Designing a minibinder for a Cytophagales DNA-binding transcriptional regulator

The target, a DNA-binding transcriptional regulator from Cytophagales: MNRIDRLTAILIQLQGKPRIPMEDFEERFGVSRRTIFRDLKSLMEAGVPIGGDAGEGYFIVDGYHLPPVVFNKEEAAALLLGAKLIEQNADSQIAKNFQEAMYKIKAVLKCHDREFLDTLEQSISVIASPTVTNFGFPDSHIAEIQMALAARKIIQIRYHSNYKDQTTDRKVAPLGLVYYSSRWHLIGYCHLRTDLRDFRTDRIQSLNILSDNYHPEDHPNYLEFLQRMIGGTDANEATIRFSKKVTRFIQDQKYHYGFVEERVEGDVVEMKFITPHYEYLARWLLMFIEEATVVSPPKLQGLVASYSQGLITHHQKYFTS

The starting minibinder: MPPFFKGLTIEQLEEAFREAREAYENGEFEDDQYELENGYIFTEDLLADLEQFLFEYNFFFRR

Co-folded model of the target and the binder:
């Protein structure tokens, strides 16, 4: 039995009885008392609240009911990558909590898998954007905002406006956390402005969670506010069939019009686009005449038809006589 | 293109940038943000992102 299997078995055994004598572990696993001591210490380092001693037996402190979690090395590597991103993109408390989680995961891995993770940890870096600067505030308060969001509590913040170089006190109903432009933003209803506001969390000088609650139904969804932020509109999806013979001529151009993916079906290539406006895509599609067909949406079909009729009508004025 | 700028033409983005930049230089931002006449909202971060996007677009596609 390897060590990780033994650690898991010890944890299960501790959950099954109020108190386990050292002799029971020695008997079950056929290893020395010193080895069991080392295993128990490893479990305690992973956050298992083990009490007792060899003389009176070992127990788990009341309230610990989490089952053993077993991660393979690929899962742990994915979590390590997440931890590296968090070091640069969250507050110090969130980063610390993530580091403690990674310690617990490493403590139960096999030696070979732990060595694999240590090698990757030394080989992965996340570099902060050169345009990102801290203004000397020690925290961005993400953990506190998470608590207030979940409990639907009003917060009081002391907020430093960078643009005006002014500090104000606000009561805010926190509605959402959004990460963009390499920064965390709090979207909330600001009682000082009587409106929704976007707050940089790293510009919050202090934060207190108040006892007052807010009702989410009294406020718009924070996603509606994001849609008001420049360019936050619905995706305009289109599906176009091109004859295969024209596709080599459009390979560079298609990305300008929002190409997402394609599927080849014999002599036809079906392409999906996400476009800022159907009118621009429709004008481009006219170049291909019968070699491009709009599969969806009907609005784009109508635009192509309308523009085609406009071309006919316009040029026919000049071809009489 | 950054996710917030999808759904607008380059001309619409240039027009929005001009209005927002002018407001920024004239001291009109409040709480580091500004609402355009048409209802679009800029934060300082989005204004900086759009400026960089338009610089790169003009450098690579309109020279």
């Amino acid at each position: 039995m390897n060590r990780i299997d033994r650690l898991t078995a010890i944890l299960i055994q501790l959950q099954g009885k109020p108190r386990i004598p050292m002799e029971d572990f020695e008997e079950r696993f056929g290893v020395s008392r010193r080895t069991i001591f080392r295993d128990l210490k490893s479990l305690m380092e992973a956050g298992v609240p083990i009490g007792g001693d060899a003389g009176e037996g070992y127990f788990i402190v009341d309230g610990y009911h989490l089952p053993p979690v077993v991660f393979n090395k690929e899962e742990a590597a994915a979590l390590l990558l997440g931890a590296k991103l968090i070091e640069q993109n969250a507050d110090s408390q969130i980063a610390k909590n993530f580091q403690e989680a990674m310690y617990k995961i490493k403590a139960v891995l096999k030696c070979h898998d732990r060595e694999f993770l240590d090698t990757l940890e030394q080989s992965i870096s996340v570099i902060a954007s050169p345009t990102v600067t801290n203004f000397g505030f020690p925290d961005s308060h993400i953990a506190e905002i998470q608590m207030a969001l979940a409990a639907r509590k009003i917060i009081q913040i002391r907020y430093h406006s960078n643009y005006k170089d002014q500090t104000t006190d606000r009561k805010v109903a926190p509605l959402g956390l959004v990460y963009y432009s390499s920064r965390w933003h709090l979207i909330g209803y600001c009682h000082l402005r009587t409106d929704l506001r976007d707050f940089r969390t790293d510009r919050i000088q202090s934060l207190n969670i108040l006892s007052d609650n807010y009702h989410p139904e009294d406020h718009p969804n924070y996603l509606e506010f994001l849609q008001r932020m420049i360019g936050g509109t619905d995706a305009n999806e289109a599906t176009i069939r091109f004859s295969k013979k024209v596709t080599r001529f459009i390979q560079d151009q298609k990305y300008h019009y929002g190409f997402v993916e394609e599927r080849v079906e014999g002599d036809v290539v079906e392409m999906k686009f996400i476009t800022p406006h159907y009118e621009y895509l429709a004008r481009w599609l006219l170049m291909f005449i019968e070699e491009a067909t709009v599969v969806s949406p009907p609005k784009l079909q109508g635009l192509v038809a309308s523009y085609s009729q406009g071309l006919i009508t316009h040029h026919q004025k000049y071809f009489t006589s | 293109m950054p996710p917030f700028f999808k759904g607008l033409t380059i001309e619409q983005l240039e027009e929005a940038f001009r209005e927002a930049r002018e407001a920024y230089e004239n001291g009109e931002f409040e709480d580091d943000q500004y609402e355009l006449e048409n209802g679009y909202i800029f934060t300082e971060d989005l204004l900086a992102d759009l400026e960089q996007f338009l610089f790169e677009y003009n450098f690579f596609f309109r020279r």

All structures and binding outcomes here are computational predictions rather than measurements.

1. The first mutant put phenylalanine in place of both Thr43 and Glu44, and it was strongly disfavored by the calculation. Thr43 had hydrogen-bonded to the target's Tyr180, while Glu44 had bonded to target Asn162 and formed a salt bridge with Arg203. Phenylalanine side chains can supply neither interaction, which may be why the mutant could not be placed reliably on the target.

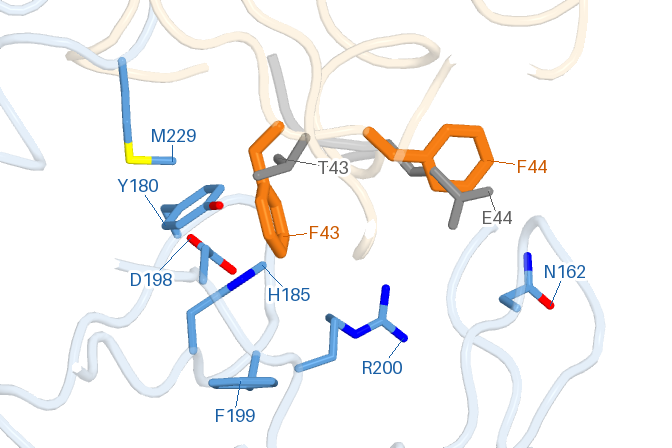
Phenylalanine in place of Thr43 and Glu44, overlaid on the parent's pose near target Asn162, Tyr180 and Asp198, with old side chains gray, new ones orange and target residues blue. Here and below, any dashes link polar atoms that lie close in one sampled model; the discussion ignores those that don't recur across predictions.

2. With glutamate in place of Gln33 and serine in place of Asp45, predicted binding was reduced. Gln33 had hydrogen-bonded to the backbone of target Asp198, and Asp45 had engaged target His185 and Arg200. The mutant's position was too uncertain to read new contacts, but an uncharged serine could not have kept the Arg200 salt bridge.

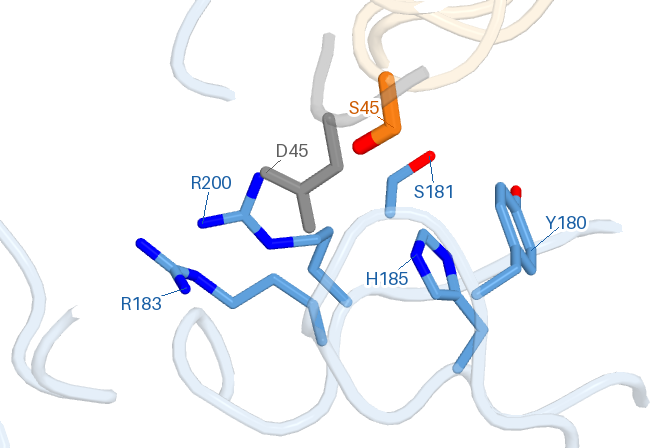
Serine in place of Asp45, with target Ser181, His185 and Arg200.

3. Lysine in place of Leu13, together with asparagine in place of Phe29, ranked higher. The binder shifted, and position 13 went from grazing the target's Ile230 to grazing its His277. Phe29 had rested against target Tyr163, whereas Asn29 made a backbone hydrogen bond to Lys164. Nearby backbone bonds to Tyr163 disappeared as the binder's Asp32 settled against it. These trades did not clearly explain the gain, and the double mutant became the parent.

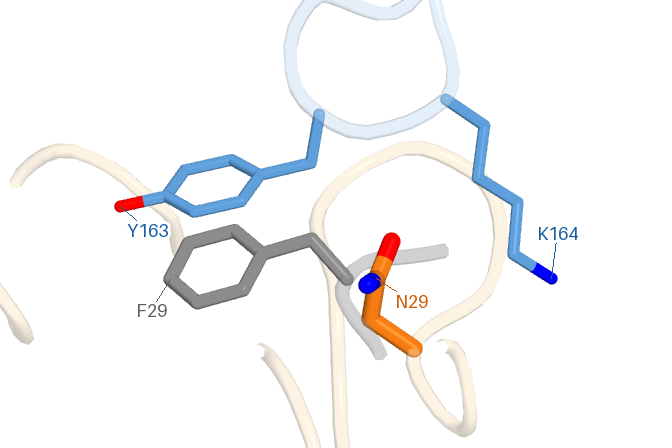
Asparagine in place of Phe29, beside target Tyr163 and Lys164.

4. Serine in place of Ile41 was predicted to bind far worse. From the binder's second strand, the isoleucine had nestled among target Phe225, Arg228 and Met229 and paired backbones with Arg228. Serine kept only a faint contact with Met229. A branched, hydrophobic side chain probably both fills this site and holds the strand in position.

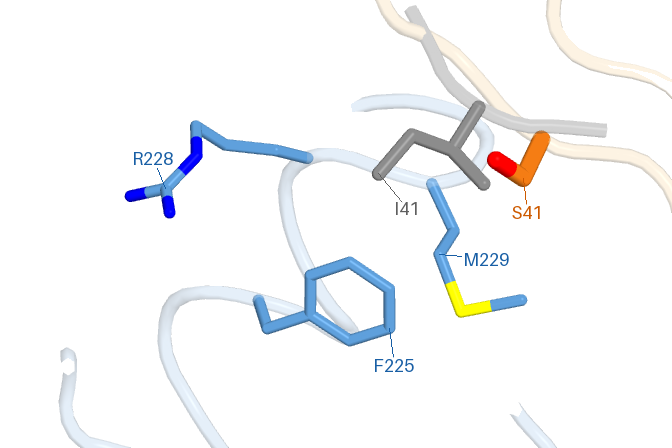
Serine in place of Ile41, with target Phe225, Arg228 and Met229.

5. The calculation disfavored phenylalanine in place of Gln33, in the first strand. The ring stayed against target Arg197 and reached Phe225, but the pose moved and glutamine's hydrogen bonds to the backbone of target Leu196 and Asp198 vanished. The added hydrophobic contact apparently did not make up for the missing amide.

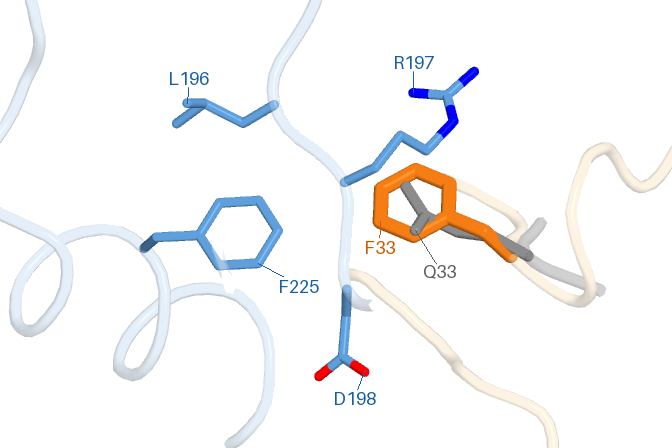
Phenylalanine in place of Gln33, near target Leu196, Arg197, Asp198 and Phe225.

6. Tryptophan in place of Asn29 improved predicted binding. Position 29 gave up its backbone bond to target Lys164 and lay against Tyr163, while the binder's Tyr24, Gly27 and Glu28 regained their backbone hydrogen bonds to that tyrosine. The broad indole ring may have steadied the loop around it. This mutant took over as the parent.

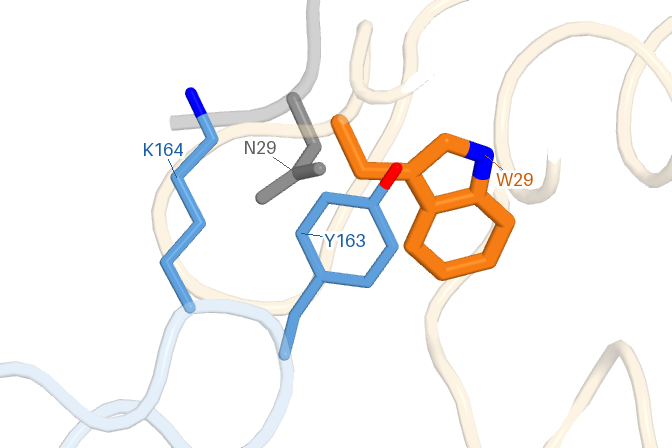
Tryptophan in place of Asn29, beside target Tyr163 and Lys164.

7. Next came phenylalanine in place of Trp29 and asparagine in place of Phe61, a pair that ranked lower. Phe29 still touched target Tyr163. Near the end of the second helix, Phe61 had contacted target Tyr280 and Arg283, but asparagine reached only the arginine. The binder's Glu11 also drew close to the like-charged target Glu279. Reduced aromatic surface at either swapped position could have contributed.

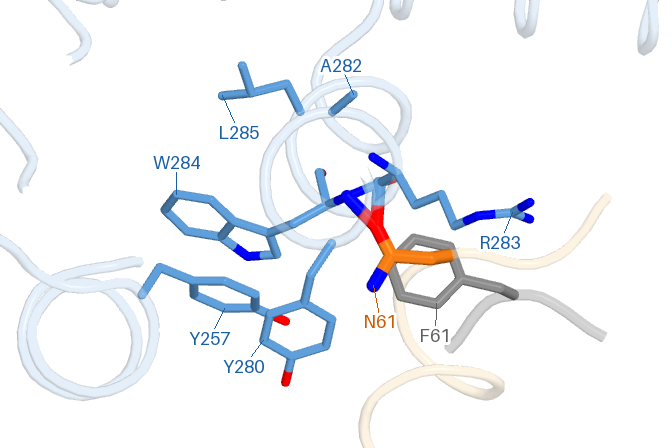
Asparagine in place of Phe61, with target Tyr280 and Arg283.

8. A mutant with arginine in place of Phe5 and aspartate in place of Tyr40 was favored by the calculation. Phe5 had only skimmed the target. In the shifted pose, Arg5 lay against target Ile230 and made backbone hydrogen bonds with Gln227 and Met229. Asp40 kept the tyrosine's contact with Ile230 but not with Arg228. The binder's Met1 also reached target Ala235, and Pro3 met Leu226 and bonded to the Gln227 backbone. A better-seated N-terminus was the likely benefit, though neither swap could be credited alone. Both were carried into the new parent.

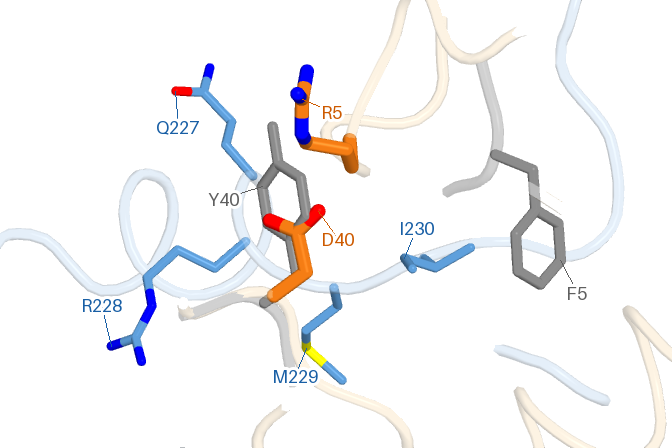
Arginine in place of Phe5 and aspartate in place of Tyr40, with the old binder overlaid on the new pose beside target Gln227, Arg228, Met229 and Ile230.

9. Predicted binding fell sharply with asparagine in place of Phe4 and tryptophan in place of Asp31. Phe4 had sat among target Tyr180, Leu226 and Met229, where asparagine found no lasting contact. Asp31 had formed salt bridges with target Arg170, Arg193 and Arg197. Tryptophan spread across Ser161, Lys164 and their neighbors but offered the arginines no countercharge. The mutant thus seemed to lose both a hydrophobic anchor and an electrostatic one.

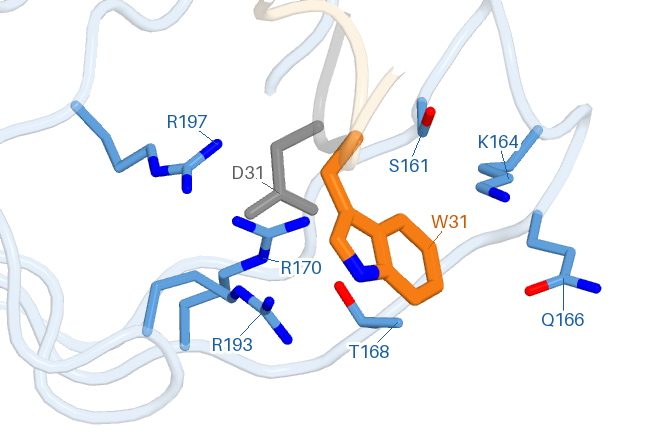
Tryptophan in place of Asp31, among target Lys164, Arg170, Arg193 and Arg197.

10. Phenylalanine in place of Tyr24, combined with aspartate in place of Glu35, was predicted to bind worse. Phe24 preserved the tyrosine's contacts with target Tyr163. The shorter Asp35 lost the salt bridge to target Arg228 while remaining near the negatively charged Asp195, plausibly keeping a repulsion without the offsetting attraction. The binder's Met1 and Pro3 lost contacts too.

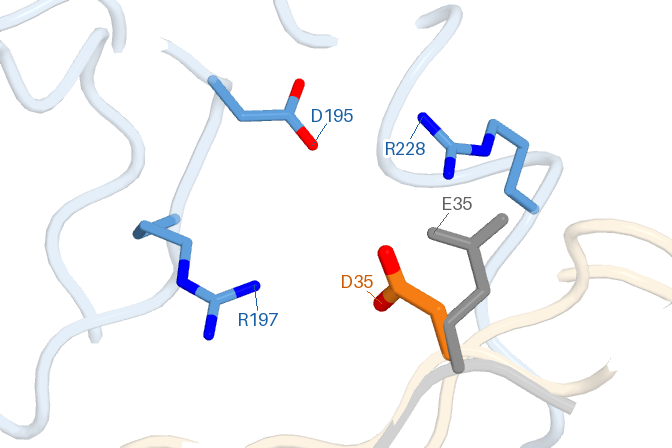
Aspartate in place of Glu35, with target Asp195, Arg197 and Arg228.

11. Glutamate in place of Arg5 and tyrosine in place of Asp31 gave a mutant that ranked far lower. Glu5 lost the backbone bonds to target Gln227 and Met229 and ended up against Asp234, another acid. Tyr31 touched target Arg170 and Arg193 but, like tryptophan before it, could not replace the salt bridges. Poor charge matching at either site may have been responsible.

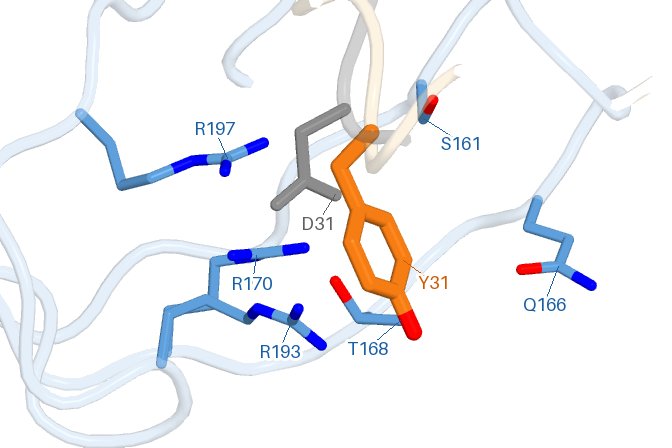
Tyrosine in place of Asp31, among target Arg170, Arg193 and Arg197.

12. Glutamate in place of Asp40 reduced predicted binding. Both acids rested against target Ile230, so the local contacts did not explain the difference. Elsewhere, the binder's Met1, Pro3 and Arg5 each lost part of their hold, suggesting that the longer side chain indirectly unsettled the N-terminus.

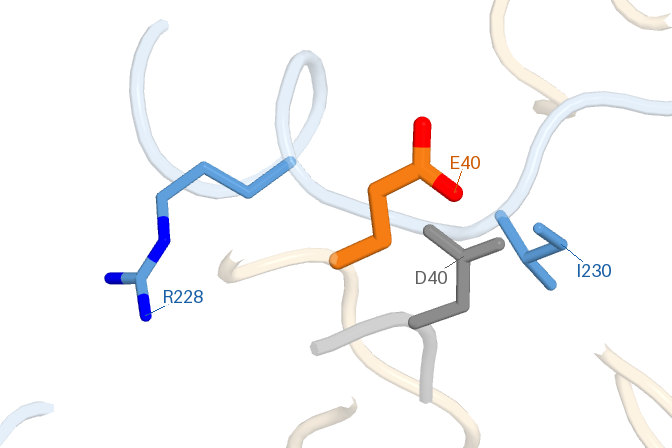
Glutamate in place of Asp40, near target Arg228 and Ile230.

13. With tyrosine in place of Phe60, predicted binding was essentially unchanged. Phe60 had leaned on target Tyr280 from the second helix, whereas the tyrosine had no consistent partner. That contact seemed to matter little, and the parent was kept.

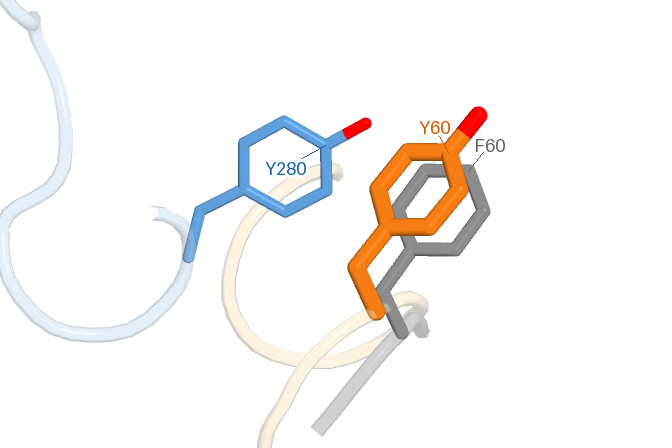
Tyrosine in place of Phe60, with target Tyr280.

14. The calculation strongly disfavored aspartate in place of Glu30 paired with proline in place of Leu36, and no dependable binding position emerged. Glu30 had formed salt bridges with target Arg193 and Arg197, which a shorter acid might struggle to reach. Leu36 had hardly met the target, but proline lacks a backbone hydrogen-bond donor and could have disrupted the binder's first strand.

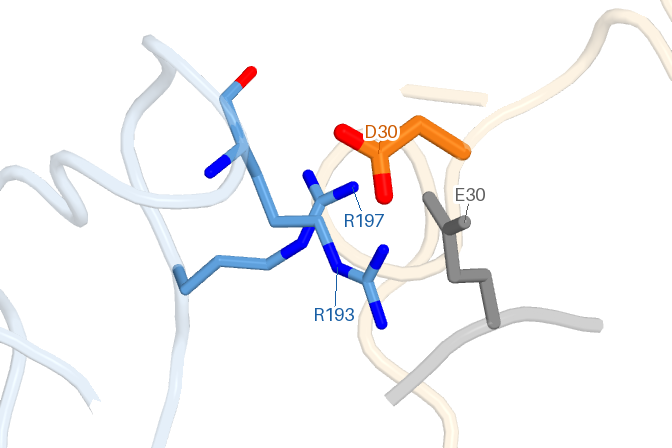
Aspartate in place of Glu30, overlaid on the parent's pose near target Arg193 and Arg197.

15. Leucine in place of Glu44 and tyrosine in place of Asp45 were together predicted to bind much worse. Leu44 only brushed target Asn162, losing glutamate's hydrogen bond there and its salt bridge with Arg203. Tyr45 hydrogen-bonded to target Arg203 but surrendered aspartate's bond to His185 and salt bridge with Arg200. Neutral side chains appeared to be a poor match for this positively charged patch.

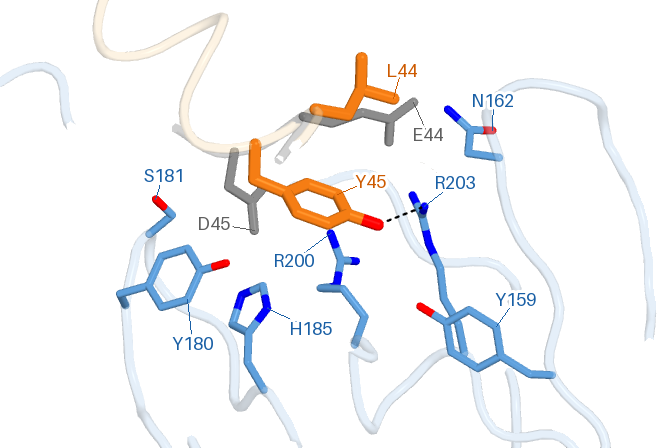
Leucine in place of Glu44 and tyrosine in place of Asp45, with target Asn162, His185, Arg200 and Arg203.

16. A mutant carrying valine in place of Pro3 and methionine in place of Tyr24 ranked lower. Valine made only glancing contact with target Leu226 and lost the backbone bond to Gln227. Met24 still touched target Tyr163, but both it and the binder's Gly27 lost their backbone bonds to that residue. Proline's rigidity, tyrosine's ring or both may have helped hold these segments in shape.

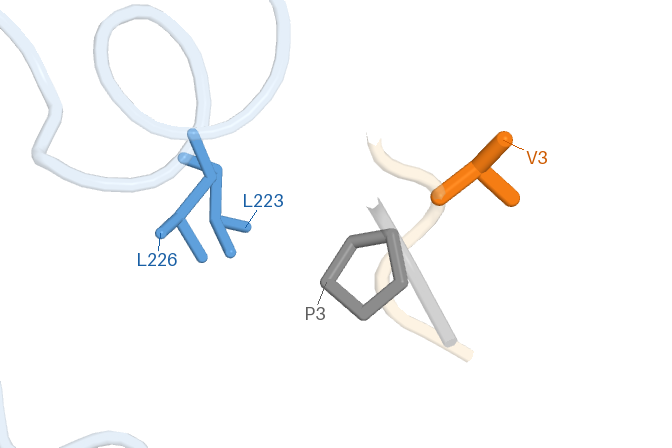
Valine in place of Pro3, near target Leu223 and Leu226.

17. Tryptophan in place of Phe61 left predicted binding about the same. The larger ring stayed against target Tyr280 and exchanged Arg283 for His256 and Tyr257. The trade was apparently even, so the parent remained.

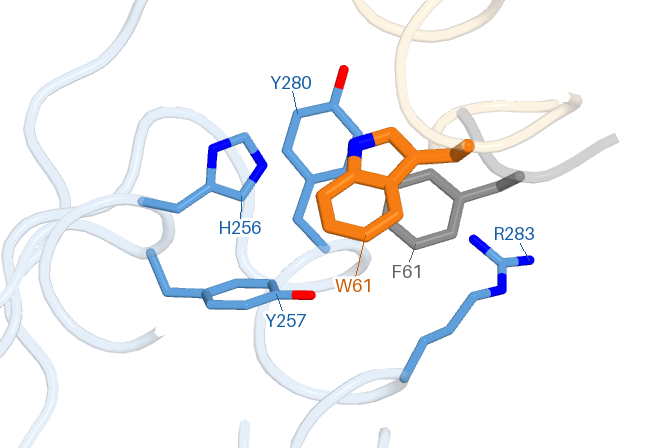
Tryptophan in place of Phe61, with target His256, Tyr257, Tyr280 and Arg283.

The best design was mutant 8, which differed from the start by carrying Arg5, Lys13, Trp29 and Asp40. It was predicted to bind far better than the starting minibinder, with a confidently modelled interface in which Lys13 formed a salt bridge with target Asp234.

Its sequence: MPPFRKGLTIEQKEEAFREAREAYENGEWEDDQYELENGDIFTEDLLADLEQFLFEYNFFFRR

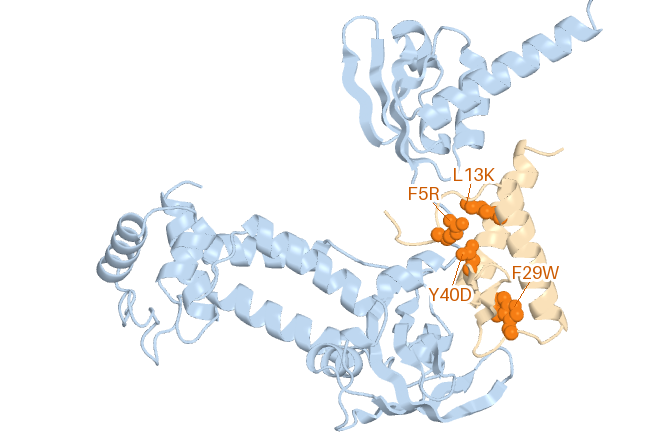
The final complex, with the target pale blue, the binder pale orange and the side chains that differ from the start shown as orange spheres.

Taken together, the predictions favored a binder that meets this target's arginines with acids. Binder Glu30 and Asp31 served the cluster of target Arg170, Arg193 and Arg197. Binder Asp32 and Glu44 paired with target Arg203, Asp45 with Arg200, and Glu35 with Arg228. Every mutant that neutralized or shortened one of these acids ranked lower, although each also carried a second swap. Polar groups suited the nearby sites, with binder Gln33 bonding to the target backbone and Thr43 to Tyr180.

The predictions also favored hydrophobic side chains along the target's stretch from Phe225 to Ile230, most clearly binder Ile41 and probably Phe4. Tryptophan at binder position 29 suited target Tyr163, and Pro3, Arg5 and Asp40 together accompanied a well-seated N-terminus. Binder positions 60 and 61 tolerated the other aromatic rings tried. The swaps to avoid, by these calculations, were a small polar residue at 41, phenylalanine at 33 and glutamate at 40, and less certainly an acid at 5 or a proline in the first strand.